# Supplementary Note: Substitutions in an antibody Fv against a thioredoxin-like protein from *Polychytrium aggregatum*

The target was a thioredoxin-like protein from the fungus *Polychytrium aggregatum*; the sequence used may be one domain of it.

Target sequence: MAEAFVKTTVESHTVVVFGKSHCPYTQKAKKLLADAGIKFHQVDLDTMDTGAAIQTFLETSTNLKGVPNVWVKDKHFGDDGDVEEQVQKDKSFFV

The binder was an antibody Fv, a heavy-chain variable domain (HC) paired with a light-chain variable domain (LC).

Starting design: VH: QVQLVQSGAEVKKPGASVKVSCKASGYTFTDYVIVWVRQAPGQGLEWMGDLNPHRGRGFYSENFKGRVTMTRDTSTSTVYMELSSLRSEDTAVYYCARGDIDSGLLDHWGQGTLVTVSS VL: DIQMTQSPSSLSASVGDRVTITCQASQDIYNQLSWYQQKPGKAPKLLIYYADRLEDGVPSRFSGSGSGQDYTLTISSLQPEDFATYYCLQSLLLPLTFGQGTKLEIK

A model of the two together, with the target as the first chain:
């Protein structure tokens, strides 16, 4: 269930942000991407009945606790700090 | 029994640096952020920045950017906050607090470290 | 940045009184609001999170309410140990920002 959802989602979108709608670090990642002109798909785990199971799968499979959990080109990328660093370095990575 | 235990009080001269430690226990160190908050005498609380201990990465308030650095040692479950180019207005109690990584909630606080900057 | 305006800045009250303290955010913060109590010489202590949820170990005379931009901390019957300074904190956006504080003094 959770694994299948994550796989389908990350295969369907170049940049996916698994987050929570009112998390300050999720909001930071989204703003960084938006300001850089990067399209992304938002998944707000706190609005989903299955959100806790999805977060557990993400945490165990990526070894990254919490949100945001960002995926790029069907591969796990990182958190809001990783987005910040990559946008400063070379934002074309996300295209 | 979450505990955050900070290093002792410091007296510094203007222009010096101070490094305050915050040792965490009673929880998985890398599962939460550590937030630094200061309080000047008779004043309110001011967010300085936070450190993600898993990534070792800090995010700092613009008011302190360029003067504050946060680091950690995962083997001792300790976070450090270093403030450089000290001024008299940096005299304050410096707190570390455990922040929930998903919400930013500050559920446990260290005892505070008084840093006094005087000539 | 989200500004948090806390009022009153100070308040005198008697044991047994009902007290309210308010925080107003400069924008909607979607209940990402917590309340802290600080006694002289001590670190702040979490009382209320998510606007209205009581932290474990906090007496039930403390309660939180509000939504959007306007939030309230209520103490239903003051006890001697409640005289302290109270702060709200918004945790929707970085930088995290505190209200200026409300000093609650014995009358």
């Amino acid at each position: 269930m959770a694994e299948a959802f994550v796989k389908t989602t990350v295969e369907s979108h170049t940049v996916v942000v698994f987050g929570k709608s009112h998390c300050p670090y999720t909001q930071k990642a989204k703003k960084l991407l938006a300001d850089a002109g990067i399209k992304f798909h938002q998944v707000d785990l706190d609005t989903m009945d299955t959100g806790a199971a999805i977060q557990t799968f993400l945490e165990t499979s990526t070894n990254l606790k919490g949100v945001p959990n960002v995926w790029v080109k069907d591969k796990h990328f990182g958190d809001d700090g990783d987005v910040e660093e990559q946008v400063q370095k070379d934002k074309s990575f996300f295209v | 029994q979450v505990q955050l235990v900070q290093s002792g009080a410091e007296v510094k001269k203007p222009g010096a640096s101070v490094k305050v430690s915050c040792k965490a226990s009673g929880y998985t160190f890398t599962d939460y952020v550590i937030v630094w908050v200061r309080q000047a005498p008779g004043q309110g609380l001011e967010w300085m920045g936070d450190l993600n201990p898993h990534r070792g990465r800090g995010f700092y308030s613009e008011n302190f950017k360029g003067r504050v650095t946060m680091t950690r040692d995962t083997s001792t479950s300790t976070v450090y906050m270093e403030l450089s180019s000290l001024r008299s207005e940096d005299t304050a109690v410096y707190y570390c607090a455990r922040g929930d990584i998903d919400s930013g909630l500050l559920d446990h606080w260290g005892q505070g470290t008084l840093v006094t900057v005087s000539s | 940045d989200i500004q948090m305006t806390q009022s009153p800045s100070s308040l005198s009250a008697s044991v047994g009184d009902r007290v309210t303290i308010t925080c107003q955010a400069s924008q909607d913060i979607y209940n990402q609001l917590s309340w802290y109590q600080q006694k002289p010489g001590k670190a702040p202590k979490l009382l209320i999170y998510y606007a209205d949820r009581l932290e474990d170990g906090v007496p039930s005379r403390f309660s939180g309410s509000g939504s959007g931009q306007d939030y309230t901390l209520t103490i239903s019957s003051l006890q001697p140990e409640d005289f302290a300074t109270y702060y709200c904190l918004q945790s929707l956006l970085l930088p995290l920002t505190f209200g200026q504080g409300t000093k609650l003094e014995i009358k």

Nothing here was tested at the bench: the complexes were modelled by structure prediction, and each effect was called from the model's own score for the interface. Binder residues are written with HC or LC, and residues without a chain label belong to the target. Numbering runs sequentially along each chain, so it may differ from standard antibody schemes.

In the starting model, the heavy chain covered a strongly charged surface. HC D31 in CDR-H1 formed a salt bridge with K65. In CDR-H2, HC D50 hydrogen-bonded to Y25, HC H54 to the backbone of N63, and HC R55 and HC R57 reached the acidic group D79, D82 and E85. In CDR-H3, HC I101 lay against G66, while HC D102 paired with K20, hydrogen-bonded to Q55 and to the backbone of V67, and packed on V67. The light chain supplied a mostly greasy flank: LC Y30, LC Q32 and LC L92 met H22, LC L93 met Q27, and LC L94 met P24, Y25 and K28.

Each round changed one or two residues of the best design so far, called the parent.

## 1. HC N52D with HC G104D

Two substitutions were made together, HC N52D in CDR-H2 and HC G104D in CDR-H3. The double variant ranked far worse, and the starting design remained the parent. HC N52 had only grazed D79, and HC G104 had only grazed P24. The model gave no reliable placement for the variant, so its contacts cannot be read. Putting a negative charge beside acidic D79 may have been unfavorable, but the pair does not show which substitution did the harm.

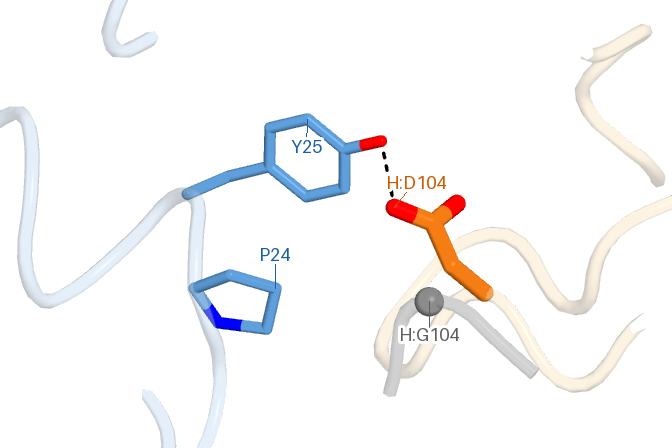
HC G104D, with the old side chain in gray, the new one in orange and target residues P24 and Y25 in blue. These views use one predicted model apiece and draw its polar contacts as dashes; the text goes by what most predictions agree on, which may be fewer bonds.

## 2. HC D100V

In CDR-H3, HC D100 was replaced by valine. By the model, this variant was more likely to bind, and it became the parent. The aspartate had made only marginal contact with Y25, and the valine made no lasting contact of its own. Its neighbors gained instead: HC I101 now also packed on K65, and HC D102 on G66. Perhaps a charge with no partner was better removed here, though the contacts show only an indirect benefit.

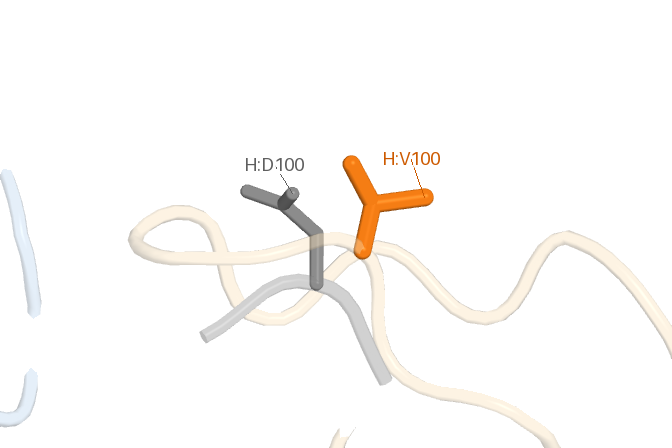
HC D100V, with no target residue close enough to be drawn.

## 3. HC H54S with LC Q32Y

This round combined HC H54S in CDR-H2 with LC Q32Y in CDR-L1. The result was a far poorer predicted binder, and the parent was kept. HC H54 had hydrogen-bonded to the backbone of N63, and LC Q32 had packed on H22. Neither new side chain was placed reliably. Serine is much smaller than histidine and could have lost reach, while tyrosine is bulkier than glutamine; the round cannot separate the two effects.

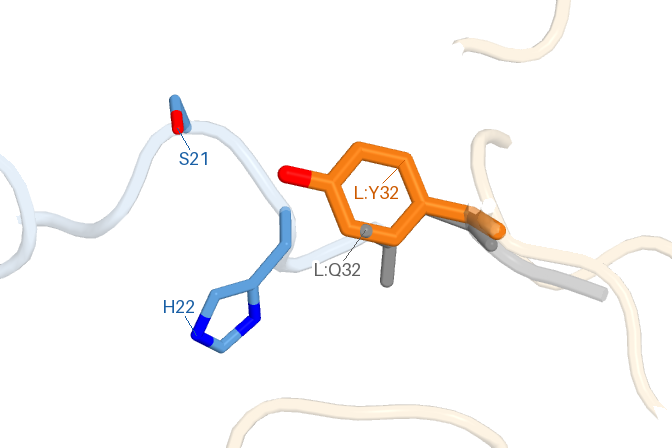
LC Q32Y, shown with target residues S21 and H22.

## 4. HC I101K

Next to the valine gained in round 2, HC I101 was changed to lysine. The variant ranked better than the parent and replaced it. Isoleucine had packed on K65 and G66; lysine instead hydrogen-bonded to the backbone of K65. Around it, HC V33 came to pack on Y25, HC N52 hydrogen-bonded to D79, and HC H54 exchanged its bond to the N63 backbone for packing on L64. HC D102 lost its packing on G66. A plausible reading is that a long, polar side chain suited this charged surface better than a greasy one.

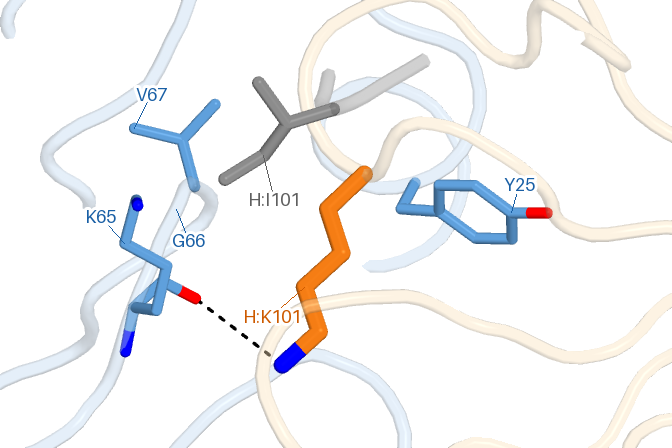
HC I101K, shown with target residues Y25, K65, G66 and V67.

## 5. HC D31E

The CDR-H1 substitution HC D31E kept the negative charge but lengthened the side chain. It was less likely to bind, by the model, and was not carried forward. Aspartate had both packed on K65 and formed a salt bridge with it; glutamate still packed there, but the salt bridge was gone. The extra length probably spoiled the pairing, even though the charge was right.

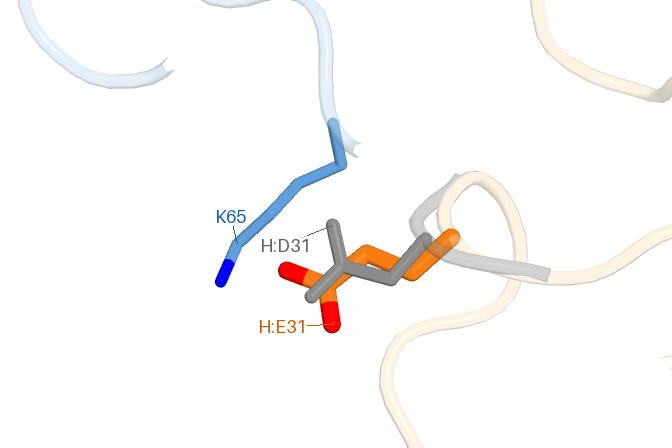
HC D31E, shown with target residue K65.

## 6. LC L94F

In CDR-L3, LC L94F exchanged one greasy side chain for a larger, aromatic one. The model ranked it level with the parent, which stayed in place. Both residues packed on P24, Y25 and K28, which fits a surface that accepts either shape. The hydrogen bond from HC K101 to the K65 backbone disappeared at no visible cost.

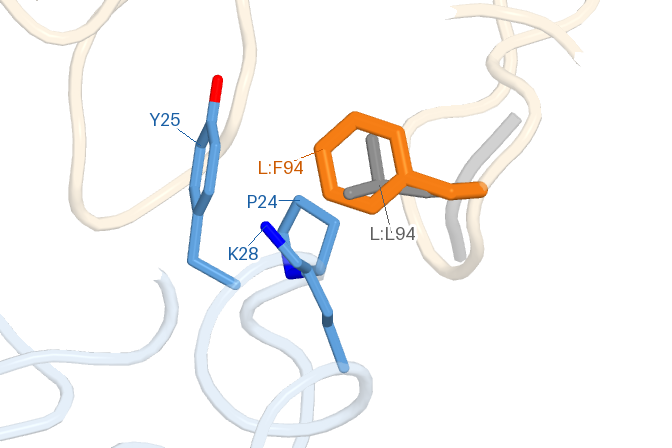
LC L94F, shown with target residues P24, Y25 and K28.

## 7. HC H54F with LC S91I

HC H54F in CDR-H2 was paired with LC S91I in CDR-L3. Together they made a poorer predicted binder, so the parent stood. Phenylalanine packed on L64 as histidine had, and position 91 only skimmed H22 and P24 before and after. The HC K101 hydrogen bond to the K65 backbone was lost, but the same loss had been harmless in round 6. The contacts therefore do not explain the drop, and neither substitution can be singled out.

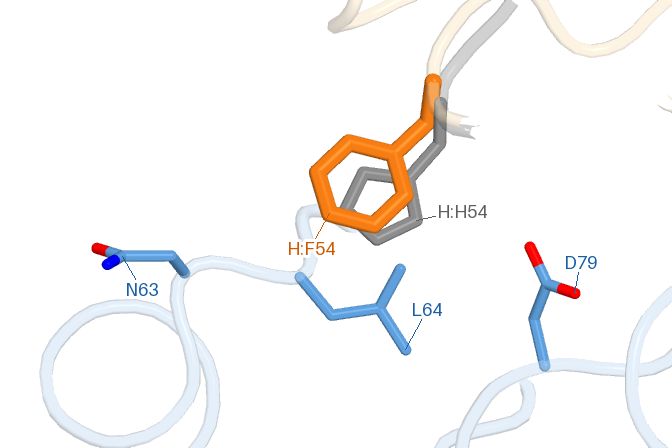
HC H54F, shown with target residues N63, L64 and D79.

## 8. HC D102N

HC D102N, in CDR-H3, removed a negative charge while barely changing the side chain's size. The variant ranked far worse, and the parent was retained. Aspartate had formed a salt bridge with K20 and a hydrogen bond to Q55, and both were lost. Asparagine kept its packing on K20 and its hydrogen bond to the V67 backbone. The likely lesson is that K20 needed a true charge partner, not merely a polar one.

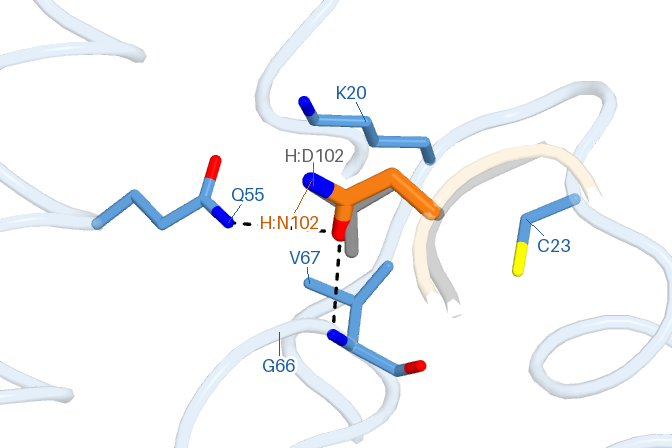
HC D102N, shown with target residues K20, C23, Q55, G66 and V67.

## 9. LC L93N

The CDR-L3 substitution LC L93N replaced a greasy side chain with a polar one. Predicted binding was about the same, and the parent did not change. Leucine had packed on Q27, whereas asparagine only brushed P24 and Q27. This contact evidently carried little of the predicted interface.

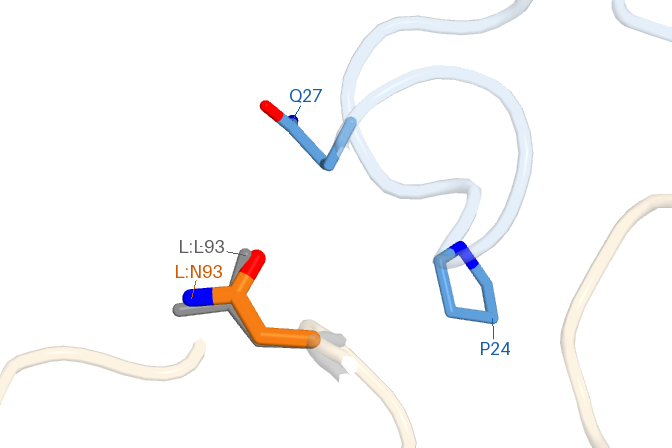
LC L93N, shown with target residues P24 and Q27.

## 10. HC D31K

HC D31K reversed the charge at the CDR-H1 position tested in round 5. It ranked worse than the parent and was dropped. The lysine still packed on K65, but the salt bridge was gone and two positive charges now faced each other. HC K101 gained a salt bridge with D79, which did not make up the difference. Repulsion between the lysines is the simplest inference.

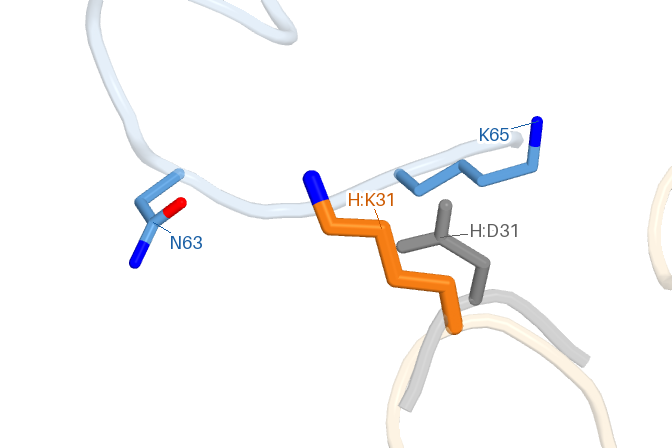
HC D31K, shown with target residues N63 and K65.

## 11. HC D102E

HC D102E returned to the position from round 8, this time keeping the charge and adding length. The model again judged the variant less likely to bind, though by a smaller margin than for asparagine, and the parent was kept. Glutamate preserved the salt bridge with K20, the hydrogen bond to Q55 and the packing on K20 and V67. It lost the hydrogen bond to the V67 backbone and brought its charge close to E59. The longer acid probably fitted less well and met some repulsion.

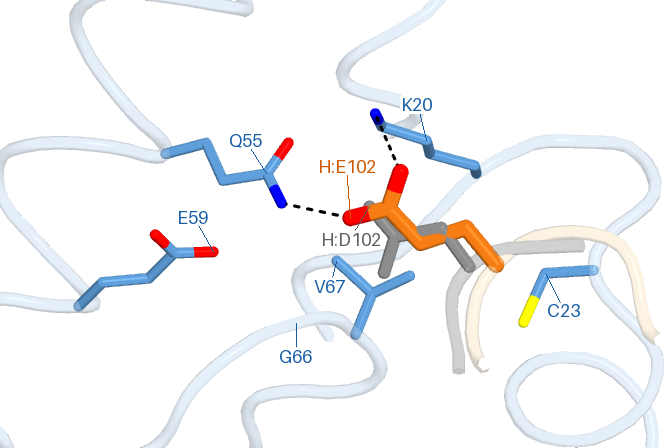
HC D102E, shown with target residues K20, C23, Q55, E59, G66 and V67.

## 12. HC R55F

In CDR-H2, HC R55F replaced a positive side chain with an aromatic one. This was a far poorer predicted binder, and the parent remained. Arginine had packed on D82 and formed a salt bridge with it; phenylalanine packed on D79 and could offer no charge. Losing a positive partner on an acidic patch is the probable cause.

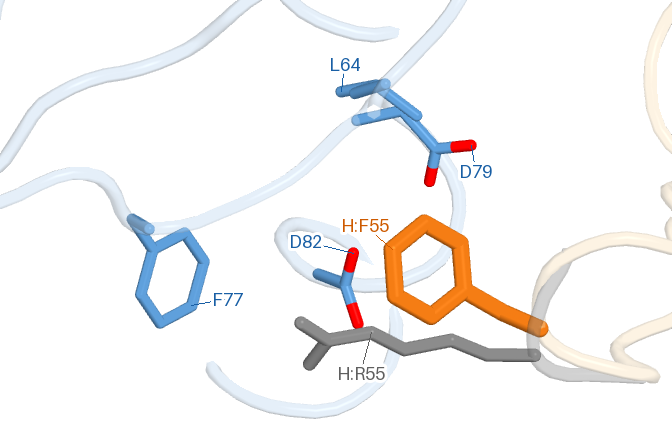
HC R55F, shown with target residues L64, F77, D79 and D82.

## 13. HC G58R

HC G58R put a long, positive side chain in place of glycine in CDR-H2. Despite E84 nearby, the variant ranked worse and was not adopted. The arginine touched E84 no more firmly than the glycine had. Elsewhere, HC D31 lost its salt bridge with K65, and HC R57 lost its packing on D82. The added bulk may have disturbed these neighbors without earning a contact of its own.

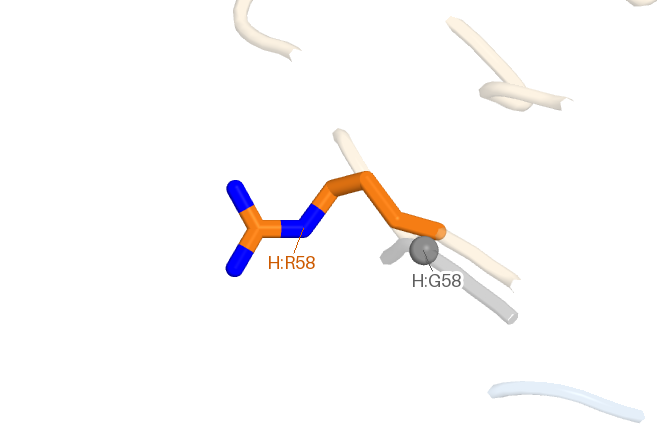
HC G58R, with no target residue close enough to be drawn.

## 14. LC Y30S

LC Y30S cut a large aromatic residue in CDR-L1 down to a small polar one. Its rank was essentially unchanged, and the parent was not replaced. Tyrosine had packed on H22, which serine only grazed. LC Q32 gained a hydrogen bond to the H22 backbone, which may have offset the loss.

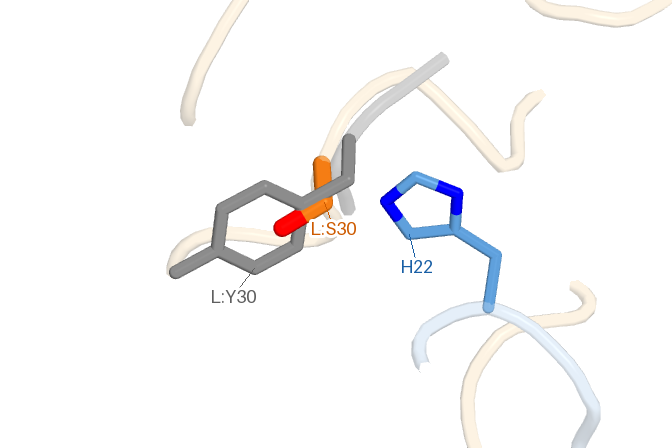
LC Y30S, shown with target residue H22.

## 15. HC V33T with LC S91F

Two substitutions came together, HC V33T in CDR-H1 and LC S91F in CDR-L3. The pair was a better predicted binder than the parent and took its place. Threonine packed on Y25 as valine had, and phenylalanine skimmed H22 and P24 much as serine had. The visible gains lay elsewhere: HC T30 hydrogen-bonded to K65, and HC H54 packed on K65 and regained its bond to the N63 backbone. HC D31 lost its packing on K65, HC N52 its hydrogen bond to D79, and HC R55 its packing on D82. The direct contacts do not show which substitution helped.

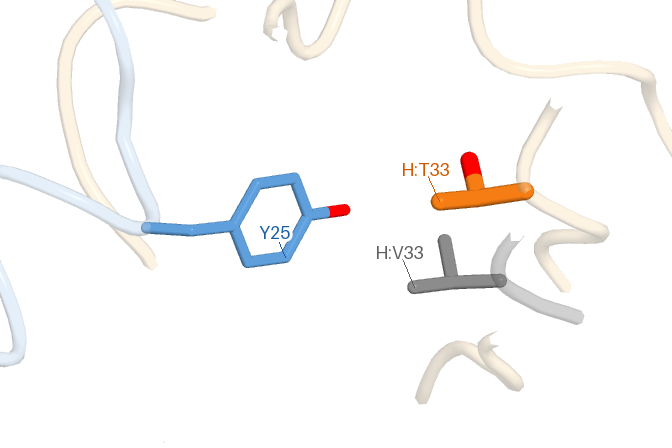
HC V33T, shown with target residue Y25.

## 16. HC D102Y

HC D102Y placed a bulky, uncharged aromatic at the CDR-H3 position seen in rounds 8 and 11. It ranked far worse, leaving the parent unchanged. The aspartate's salt bridge with K20 and its hydrogen bonds to Q55 and the V67 backbone had no readable replacement, because the model did not settle on a placement. Tyrosine is both too large to mimic aspartate and unable to supply its charge, which probably explains the fall.

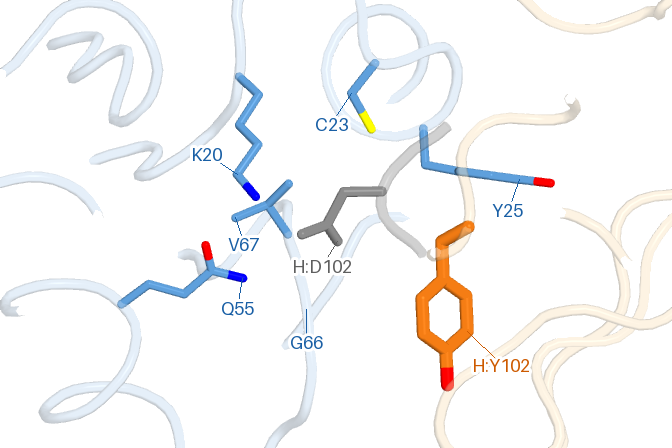
HC D102Y, laid onto the earlier design's pose, with target residues K20, C23, Y25, Q55, G66 and V67.

## 17. HC T33I

HC T33I made the CDR-H1 position from round 15 greasy again. The variant was less likely to bind, by the model, and the parent was kept. Isoleucine still packed on Y25, but HC R55 and HC R57 both lost salt bridges with D79, and HC H54 no longer packed on K65. The damage therefore appeared around the substitution rather than at it; threonine's smaller, more polar side chain may have suited the spot better.

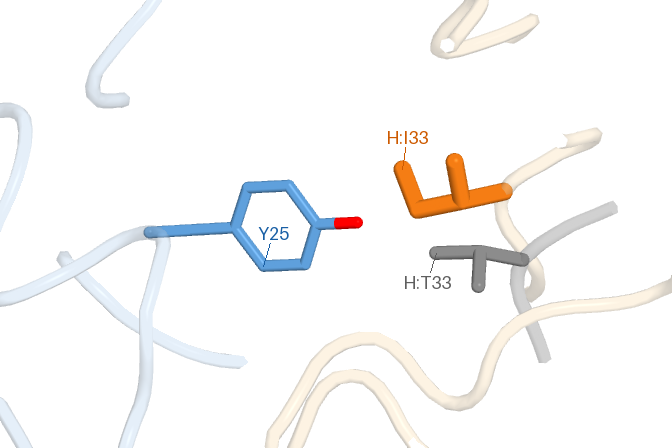
HC T33I, shown with target residue Y25.

## 18. LC F91K

LC F91K replaced the phenylalanine from round 15 with a positively charged residue. The variant ranked far worse and was rejected. Both side chains only skimmed H22 and P24. HC T30 lost its hydrogen bond to K65, and HC H54 lost both its packing on K65 and its bond to the N63 backbone. HC D31 regained packing on K65, HC N52 its hydrogen bond to D79, and HC R55 its packing on D82. A charge without a recorded partner may have been costly here, but the local contacts do not account for so large a fall.

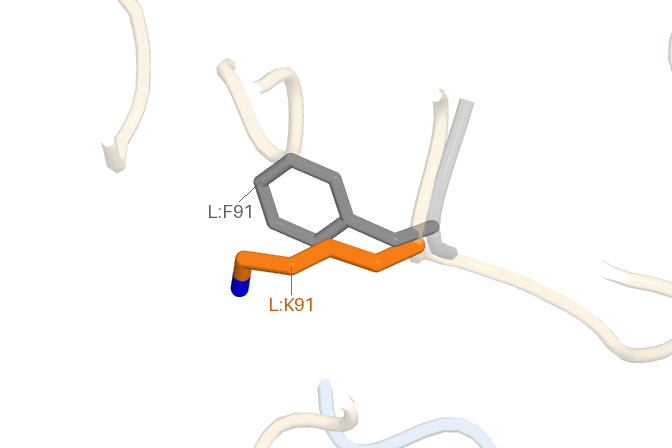
LC F91K, with no target residue close enough to be drawn.

## The final design

The best design was the parent from round 15, carrying HC V33T, HC D100V, HC I101K and LC S91F. It ranked far better than the starting design, and its interface was modelled with confidence. In this model, HC K101 formed a salt bridge with E59.

Final design: VH: QVQLVQSGAEVKKPGASVKVSCKASGYTFTDYTIVWVRQAPGQGLEWMGDLNPHRGRGFYSENFKGRVTMTRDTSTSTVYMELSSLRSEDTAVYYCARGVKDSGLLDHWGQGTLVTVSS VL: DIQMTQSPSSLSASVGDRVTITCQASQDIYNQLSWYQQKPGKAPKLLIYYADRLEDGVPSRFSGSGSGQDYTLTISSLQPEDFATYYCLQFLLLPLTFGQGTKLEIK

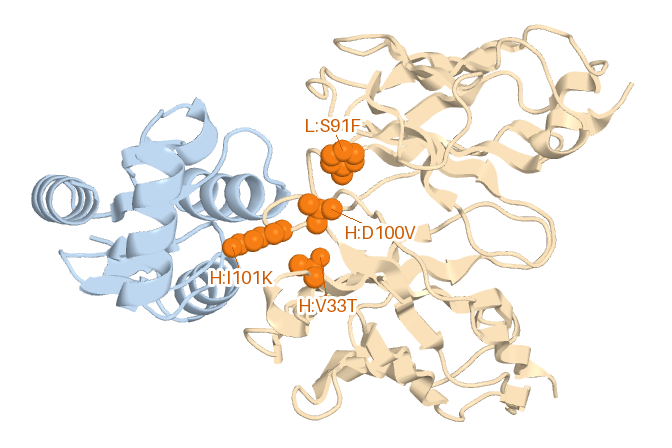
The whole final complex, with the target in pale blue, the binder in pale orange and the side chains that differ from the start as orange spheres.

## What this target wants from a binder

The predictions favor a heavy chain that matches the target's charges closely. HC position 102 was the most thoroughly tested: aspartate surpassed asparagine, glutamate and tyrosine, so both its negative charge and its short length seemed to matter beside K20, Q55 and V67. HC position 31, facing K65, followed a similar rule, with aspartate preferred over both glutamate and lysine. Against the acidic patch of D79 and D82, arginine was strongly preferred to phenylalanine at HC position 55. HC R57 served the same patch but was never varied.

At HC position 101, lysine was favored over isoleucine, although its hydrogen bond to the K65 backbone came and went without consistent effect. Valine was favored over aspartate at position 100. At position 33, threonine was preferred to isoleucine, but its advantage over valine was tested only alongside LC S91F. HC H54 is worth keeping with caution, since both of its replacements fell in paired substitutions.

The light chain's contacts with H22, P24 and Q27 looked more forgiving: LC positions 30, 93 and 94 each accepted one marked change with little effect. LC position 91 was less tolerant, with phenylalanine strongly preferred to lysine; whether it improves on serine by itself remains open.

The predictions advise against misplaced charge, longer acids where aspartate already fits, and bulk at HC position 58. They also suggest judging a substitution by its neighbors, since several changes coincided with shifts in contacts elsewhere.